The target was the LPS assembly lipoprotein LptE from Azospirillaceae.

Target sequence: MSSSNGIPTASARRLAARAATGLLLLAGPLALSACGFHTVYGSHTAQDGKPTTEAQLSTVSIDIIPDRVGQMLRNNLIDRFYRDTGRPAKPVYRLSVALRSTKENLGIQKDATATRARLHVMADYQLIDVKTSKTLYRTSSRSIISYDISEAQYSTMVAEQDAYDRALTEVAEEITARLALYFDRGPEKPADKPGEKPVVLPPAQ

Starting minibinder sequence: RFSPRLQRVLQQGSRLHRRQLRQQQRDARRGQPNPQRERQQRRQLQQLIRRQRPQLPPDDQFWYDQWWDRLQ

Backbone model:
Amino acid sequence: MSSSNGIPTASARRLAARAATGLLLLAGPLALSACGFHTVYGSHTAQDGKPTTEAQLSTVSIDIIPDRVGQMLRNNLIDRFYRDTGRPAKPVYRLSVALRSTKENLGIQKDATATRARLHVMADYQLIDVKTSKTLYRTSSRSIISYDISEAQYSTMVAEQDAYDRALTEVAEEITARLALYFDRGPEKPADKPGEKPVVLPPAQ
Amino acid sequence: RFSPRLQRVLQQGSRLHRRQLRQQQRDARRGQPNPQRERQQRRQLQQLIRRQRPQLPPDDQFWYDQWWDRLQ
């Protein structure tokens, strides 16, 4: 009489399935961690041996920008330039920023009260080579933020602070992006096409 | 966010100013604008500012000054 030995035990299948599941759970978190931070944070050198744009930004010192609004902008830039590093001990570049802001009242009612305000923040900035003191790159960035004016004056002040925070965030993002683009293009290459002129700024909208 | 001290002084100033505006609106609704009362109300607000502003750190003084500038 044939003995039944073609049936694998249910215990062996359950043990194998649990071991495979446990191994997959251990491998999964490692793969997710690698996806989030794989090349950006672990390398200061691009594929061709040149410094990454992030590494070059970390070599930029940021000059003091006067007043509270200037300190807010400078802190925003520090957070972006030095996220994975500290401030440079030996900066290669210096960023100088001239910041201005104005407010304009809008939606004027018959009793001369405004219902909205518009904040304009303008930054004129230059990247300076520390060794030569030459300006390598100079441009401007602007942010325009509208906010409501209410009868509750305290609420209007909170809205104004939020408008400054948003405007300075936008300006800091644009400064960072434009410097990153400048570094990505590098020093002017030998002319392959005579007459080609550099594009410094896209049109602001 | 404003500091707790800055929040309190801005709220105090805003409550005073709102009461002053309500009185001015009542006077105007009666067709009786009162310039003398309006001058007294401005002096009262200026006295509050003179007392409160020096007690604030410089960063808080910036936002306090923005509040005062909006009232002008």

Nothing here rests on binding measurements: every structure and every outcome is a prediction.

The first round made Leu10→Val, Phe62→Glu and Trp63→Tyr in the binder, and the variant came out far behind the start in the prediction. Leu10 had rested on the target's Tyr154, Phe62 on its Arg68 and Val69, and Trp63 on its Met72, Gln161 and Tyr164. The variant could not be placed reliably, so its contacts were unknown. Shrinking two hydrophobic side chains and putting a charge in place of another probably removed too much packing.

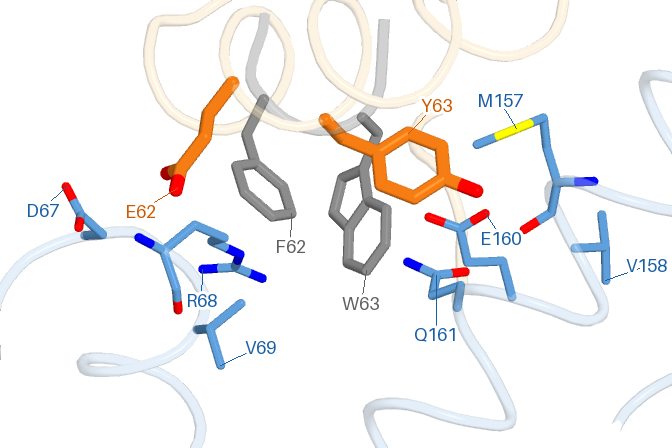
Trp63→Tyr and Phe62→Glu are overlaid on the earlier pose near target Arg68, Val69 and Gln161, with old side chains gray, new ones orange and target residues blue. The close-ups each come from a single predicted structure, whose polar contacts are dashed; the text follows the consensus of the predictions, so the two can differ.

Round two, Phe2→Ala with Leu10→Met, was inferior to the start by the score. The binder's Phe2, in a loop, had spanned target Tyr154, Met157, Val158 and Gln161, while Leu10 also touched Tyr154. No dependable binding mode emerged. Alanine's methyl group could hardly cover the same patch as a ring, though either mutation may have contributed.

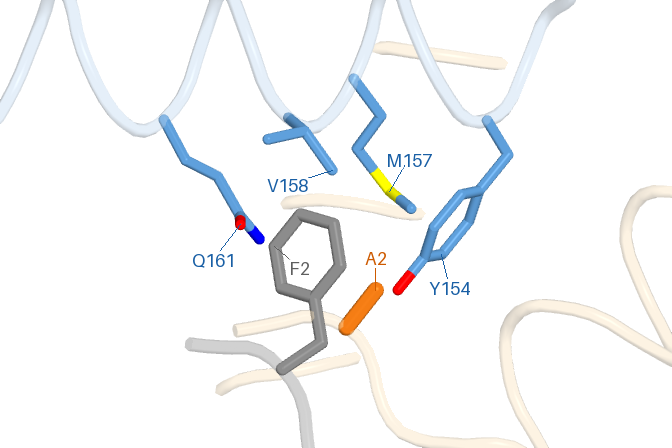
Phe2→Ala is shown with target Tyr154, Met157, Val158 and Gln161.

Round three made Arg70→Asn in the binder's third helix, and the variant was predicted to bind more tightly. Arginine had formed a salt bridge with target Glu160, hydrogen-bonded to Tyr147 and lain against Ile149 and Thr156, but its positive charge sat near that of target Lys103. Neutral asparagine hydrogen-bonded to both Lys103 and Glu160. Replacing a repulsion with a hydrogen bond apparently outweighed the lost contacts, and this became the working design.

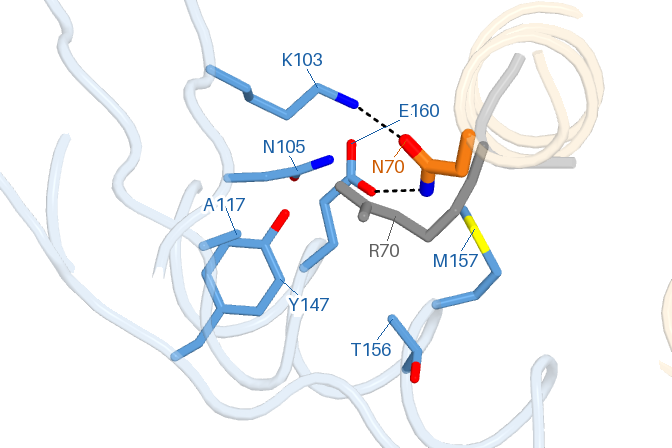
Arg70→Asn is shown among target Lys103, Tyr147, Thr156 and Glu160.

In round four, Phe62→Gln and Asn70→Thr fell far behind the working design in the prediction. The variant's placement was uncertain. Glutamine removed the ring that had covered target Arg68 and Val69, and threonine may have been too short to link target Lys103 and Glu160.

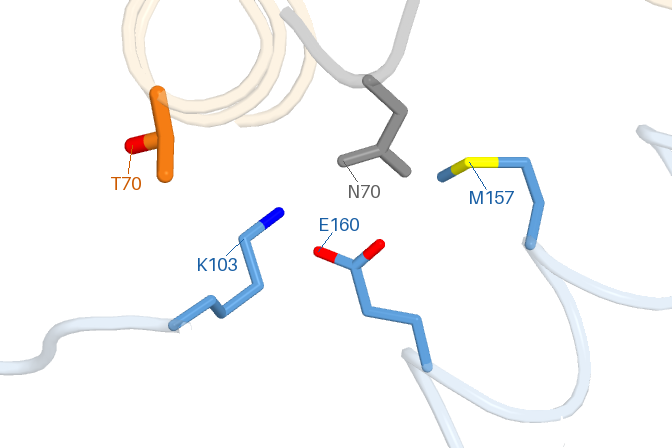
Asn70→Thr is overlaid on the earlier pose beside target Lys103, Met157 and Glu160.

Round five combined His17→Tyr, Trp67→Phe and Asn70→Gln and was far inferior by the score. In the working design, His17 only grazed target Gln153, while Trp67 hydrogen-bonded to that residue and leaned on target Met157. Lengthening the amide at position 70 may have spoiled its bonds to target Lys103 and Glu160, but without a trustworthy pose the cause stayed open.

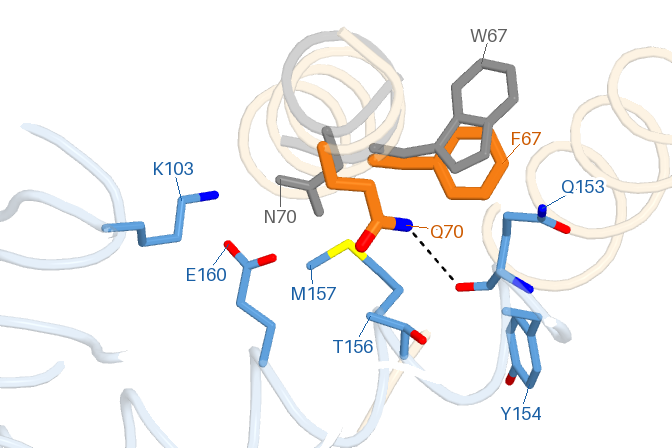
Asn70→Gln and Trp67→Phe appear with target Lys103, Gln153, Met157 and Glu160.

With Phe62→Trp and Gln66→Trp in round six, the binder was predicted to bind much more weakly. Gln66 had hydrogen-bonded to target Lys103, and tryptophan has no side-chain oxygen to accept such a bond. Two bulky rings a helical turn apart may also have crowded the interface, and the model found no settled fit.

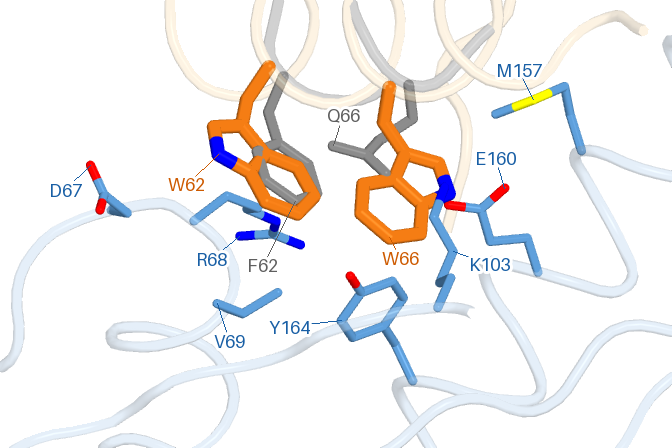
Gln66→Trp and Phe62→Trp are superimposed on the earlier pose near target Arg68, Val69 and Lys103.

Round seven brought Gln7→Asn, Asp59→Glu and Trp67→Asp, which came out far behind in the prediction. Gln7 had lain against target Tyr154, and Asp59 had formed a salt bridge with target Arg68. Those two mutations altered reach, while the third put a small charged group where a ring had met target Met157. That seemed the harshest change, but it was not isolated, and the new contacts could not be established.

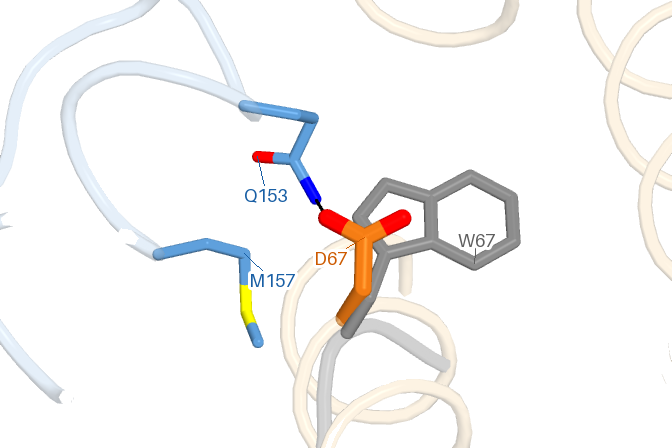
Trp67→Asp is shown beside target Gln153 and Met157.

Phe2→Tyr and Ser14→Phe, in round eight, proved greatly inferior by the score. Ser14, in the first helix, had nestled against target Gln153 and hydrogen-bonded to it. No clear pose was obtained. A ring may not have fitted in serine's place, and tyrosine's hydroxyl may have suited the largely nonpolar patch under Phe2 poorly.

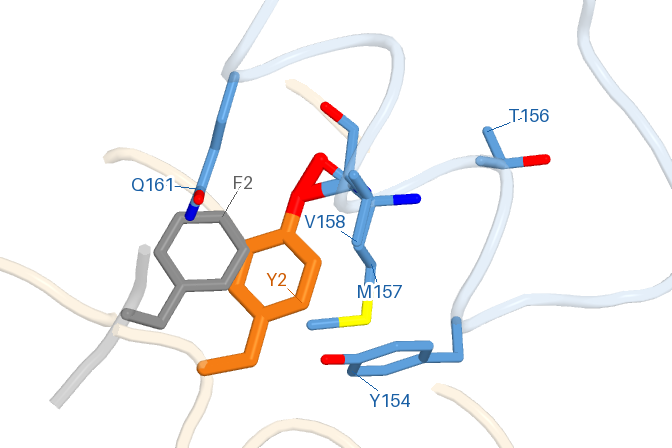
Phe2→Tyr appears with target Tyr154, Met157, Val158 and Gln161.

Round nine made Trp63→Tyr, Gln66→Lys and Asn70→His, and predicted binding was much weaker. Trp63 had been lying on target Gln161 and Tyr164, and both Gln66 and Asn70 had bonded to target Lys103. The variant had no reliable placement, but a smaller ring and a new positive charge facing Lys103 were both plausible costs.

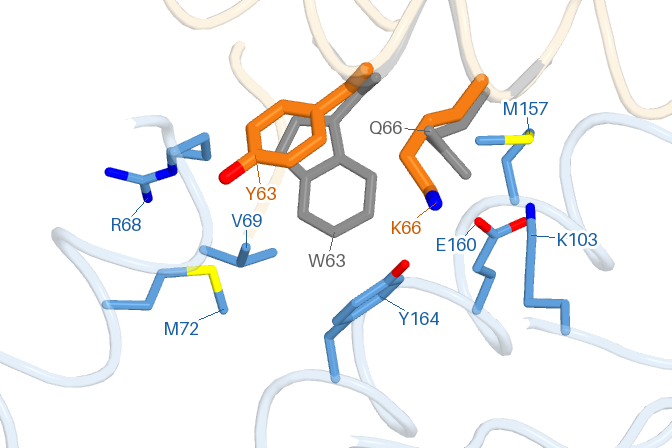
Trp63→Tyr and Gln66→Lys are overlaid on the earlier pose near target Met72, Lys103 and Tyr164.

Round ten tested Asn70→His alone, which came out behind the working design in the prediction. Histidine kept the hydrogen bond to target Glu160 and touched target Thr156, while the binder's Gln66 gained contact with Glu160. The bond from position 70 to target Lys103 was lost, however, suggesting that linking both charged residues was worth more than the added packing.

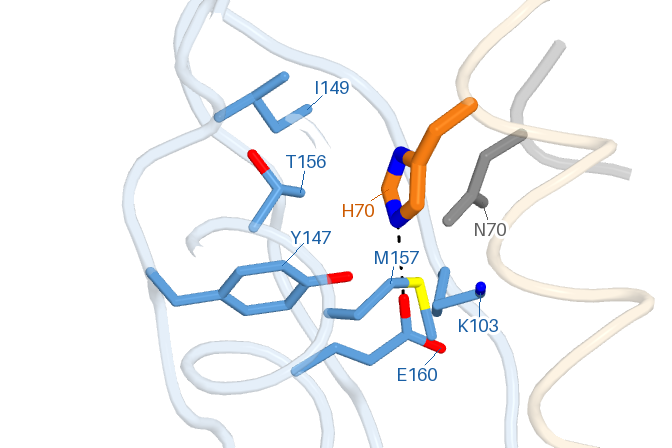
Asn70→His is shown among target Lys103, Thr156 and Glu160.

In round eleven, Ser14→Gln, Asp59→Ala and Phe62→Leu were far inferior by the score. Alanine could not keep the salt bridge to target Arg68, and leucine offered no flat ring for that same arginine to lie against. Glutamine also added bulk beside target Gln153. Any of these could have mattered, and the modelled complex was too uncertain to tell.

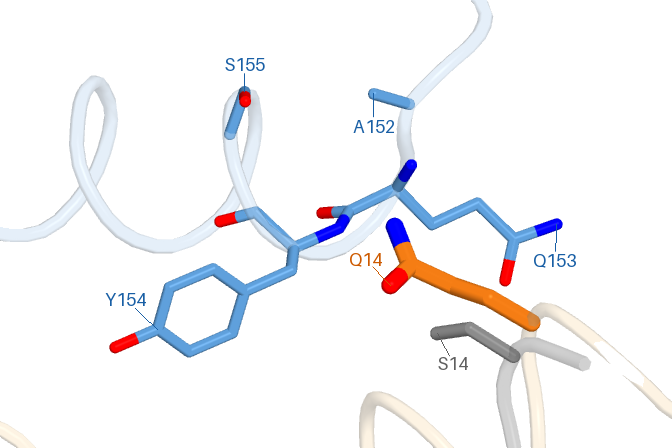
Ser14→Gln is superimposed on the earlier pose beside target Ala152, Gln153 and Tyr154.

Round twelve, Arg1→Gly with Arg18→Gln, came out ahead in the prediction. Arg1 had only brushed target Gln161, whereas glycine hydrogen-bonded to it through the binder's backbone. Arg18 had lacked a lasting partner, and Gln18 lightly touched target Gln153. A more flexible terminus or less positive charge may have helped. Both mutations passed into the working design.

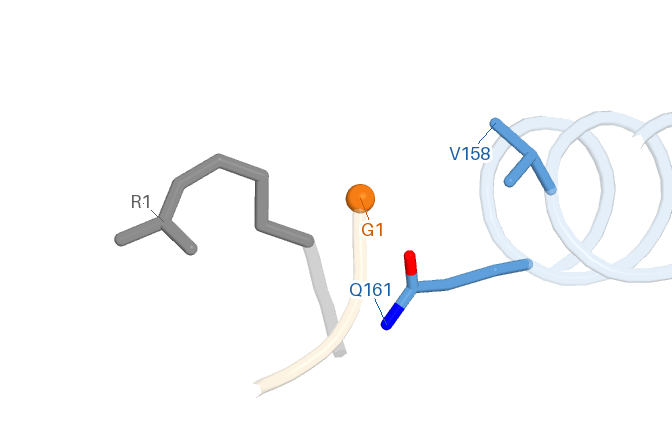
Arg1→Gly is shown with target Val158 and Gln161.

Round thirteen introduced Phe2→Leu, Ser14→Arg and Leu71→Ile, and the variant was predicted to bind far more weakly. Leu71 had made only a glancing contact with target Gln153. The likelier costs were therefore the loss of Phe2's broad ring and a long, charged side chain in Ser14's place, although no credible pose was available to confirm this.

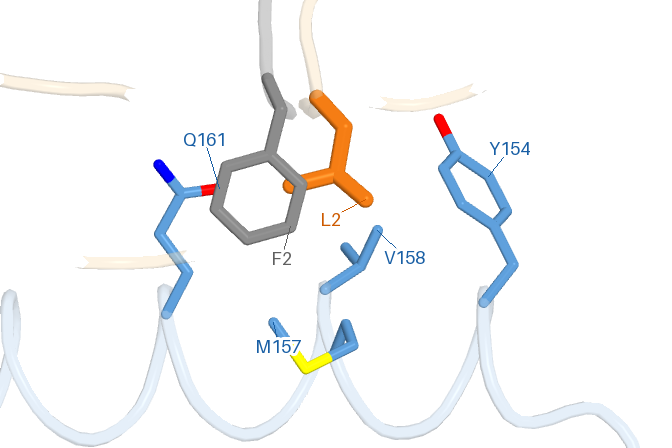
Phe2→Leu appears beside target Tyr154, Met157, Val158 and Gln161.

Gln52→Leu and Trp67→Phe left round fourteen far behind in the prediction. Gln52, in the second helix, had no persistent contact with the target, and phenylalanine could not reproduce Trp67's hydrogen bond to target Gln153. The variant's position was unresolved, and the contacts did not show which mutation was responsible.

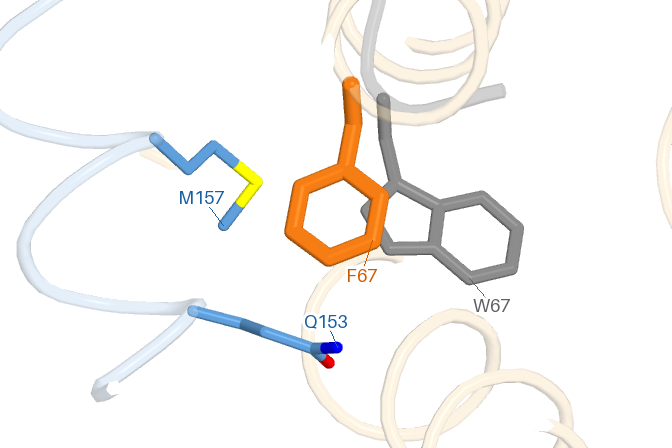
Trp67→Phe is shown with target Gln153 and Met157.

Round fifteen combined Gln25→Arg, Tyr64→Val and Trp67→Phe and was far superior by the score. Gln25 had had no regular partner, but Arg25 formed a salt bridge with target Glu151. Phe67 lay against target Gln153 and Met157 without tryptophan's hydrogen bond, and position 64 made no lasting target contact before or after. The binder's Ser14 traded its earlier bond to Gln153 for bonds to the backbone of target Gln153 and Tyr154, and also settled against Tyr154.

The salt bridge was an attractive explanation, but no variant isolated it. Trp67→Phe had featured in two large losses, so it was evidently tolerated in this company without being shown to help. All three mutations joined the working design.

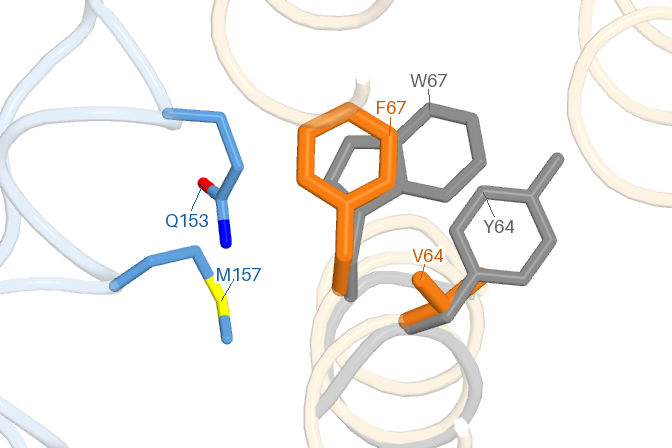
Trp67→Phe and Tyr64→Val appear with target Gln153 and Met157.

Round sixteen made Leu10→Met alone, and the binder was predicted to bind much more weakly. Both side chains touched target Tyr154 and Met157, so the contacts did not explain the drop. Branched leucine may have filled the space better than the more flexible methionine.

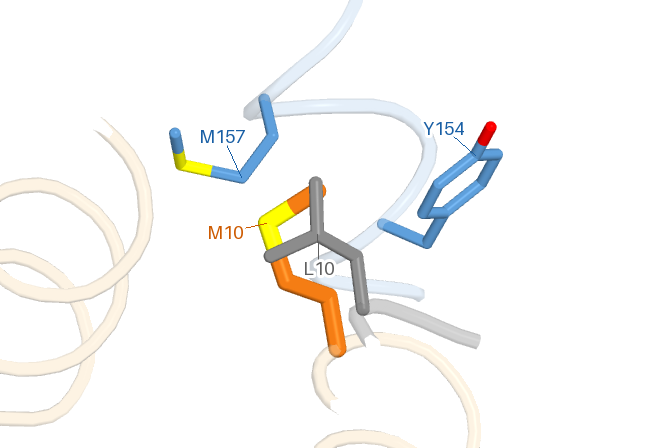
Leu10→Met is shown beside target Tyr154 and Met157.

In round seventeen, Gln7→Met, Ser14→Met and Arg25→His came out far behind in the prediction. Met7 still touched target Tyr154, and Met14 lay on Gln153 and Tyr154 but lacked serine's bonds to their backbone. His25 lost the salt bridge to target Glu151. The binder's Leu10 and Gln11 also came off Tyr154, and its Gln18 off target Ala152, suggesting that the first helix had shifted. New contacts from binder His17, Phe62 and Gln66 to target Gln153, Tyr164 and Glu160, respectively, did not compensate.

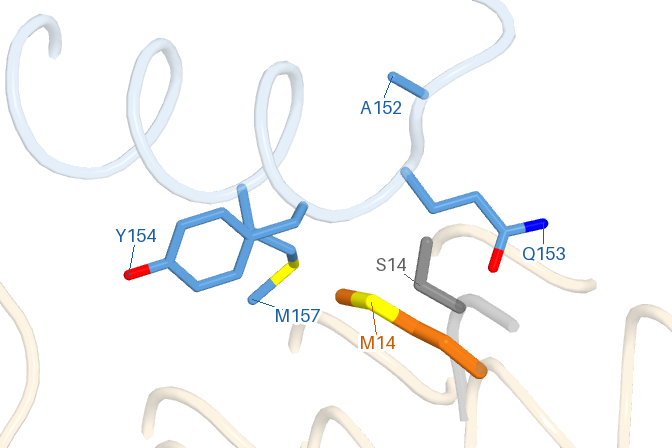
Ser14→Met appears among target Ala152, Gln153, Tyr154 and Met157.

The best design overall was that of round fifteen, carrying Arg1→Gly, Arg18→Gln, Gln25→Arg, Tyr64→Val, Trp67→Phe and Arg70→Asn. It stood far ahead of the start in the prediction, with a confidently modelled interface.

Final sequence: GFSPRLQRVLQQGSRLHQRQLRQQRRDARRGQPNPQRERQQRRQLQQLIRRQRPQLPPDDQFWVDQFWDNLQ

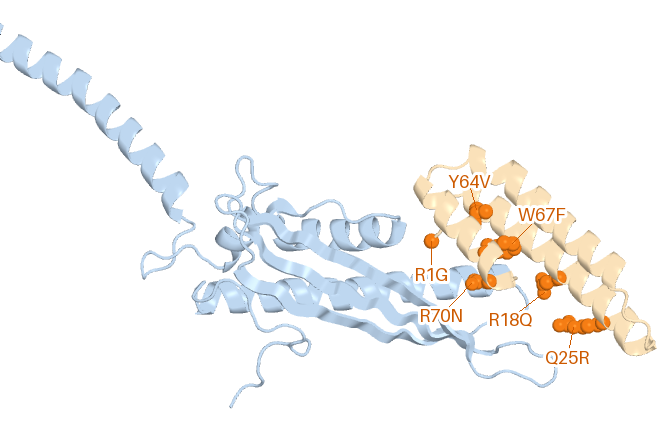
The whole final complex is shown with the target pale blue, the binder pale orange and the side chains that differ from the start as orange spheres.

The predictions favored a binder that covered the target's Tyr154 and Met157 with well-fitted hydrophobic side chains: Phe2, Leu10 and an aromatic ring at 67, flanked by Gln7 and Gln11. In the binder's third helix they favored keeping Phe62 against target Arg68 and Val69, and Trp63 across target Met72, Met157, Glu160, Gln161 and Tyr164.

Around this core they favored matched polar groups: small Ser14 against the target's backbone, Gly1 bonded to target Gln161, Arg25 opposite target Glu151, Asp59 opposite target Arg68, and the neutral amides Gln66 and Asn70 at target Lys103, with Asn70 also reaching Glu160.

Single mutations argued against methionine at binder position 10 and arginine or histidine at 70. With less certainty, because the mutations came in groups, the predictions also disfavored bulk at 14, lysine or tryptophan at 66, aspartate at 67, giving up the salt bridges at 25 and 59, and replacing Phe2, Phe62 or Trp63, even with another aromatic residue.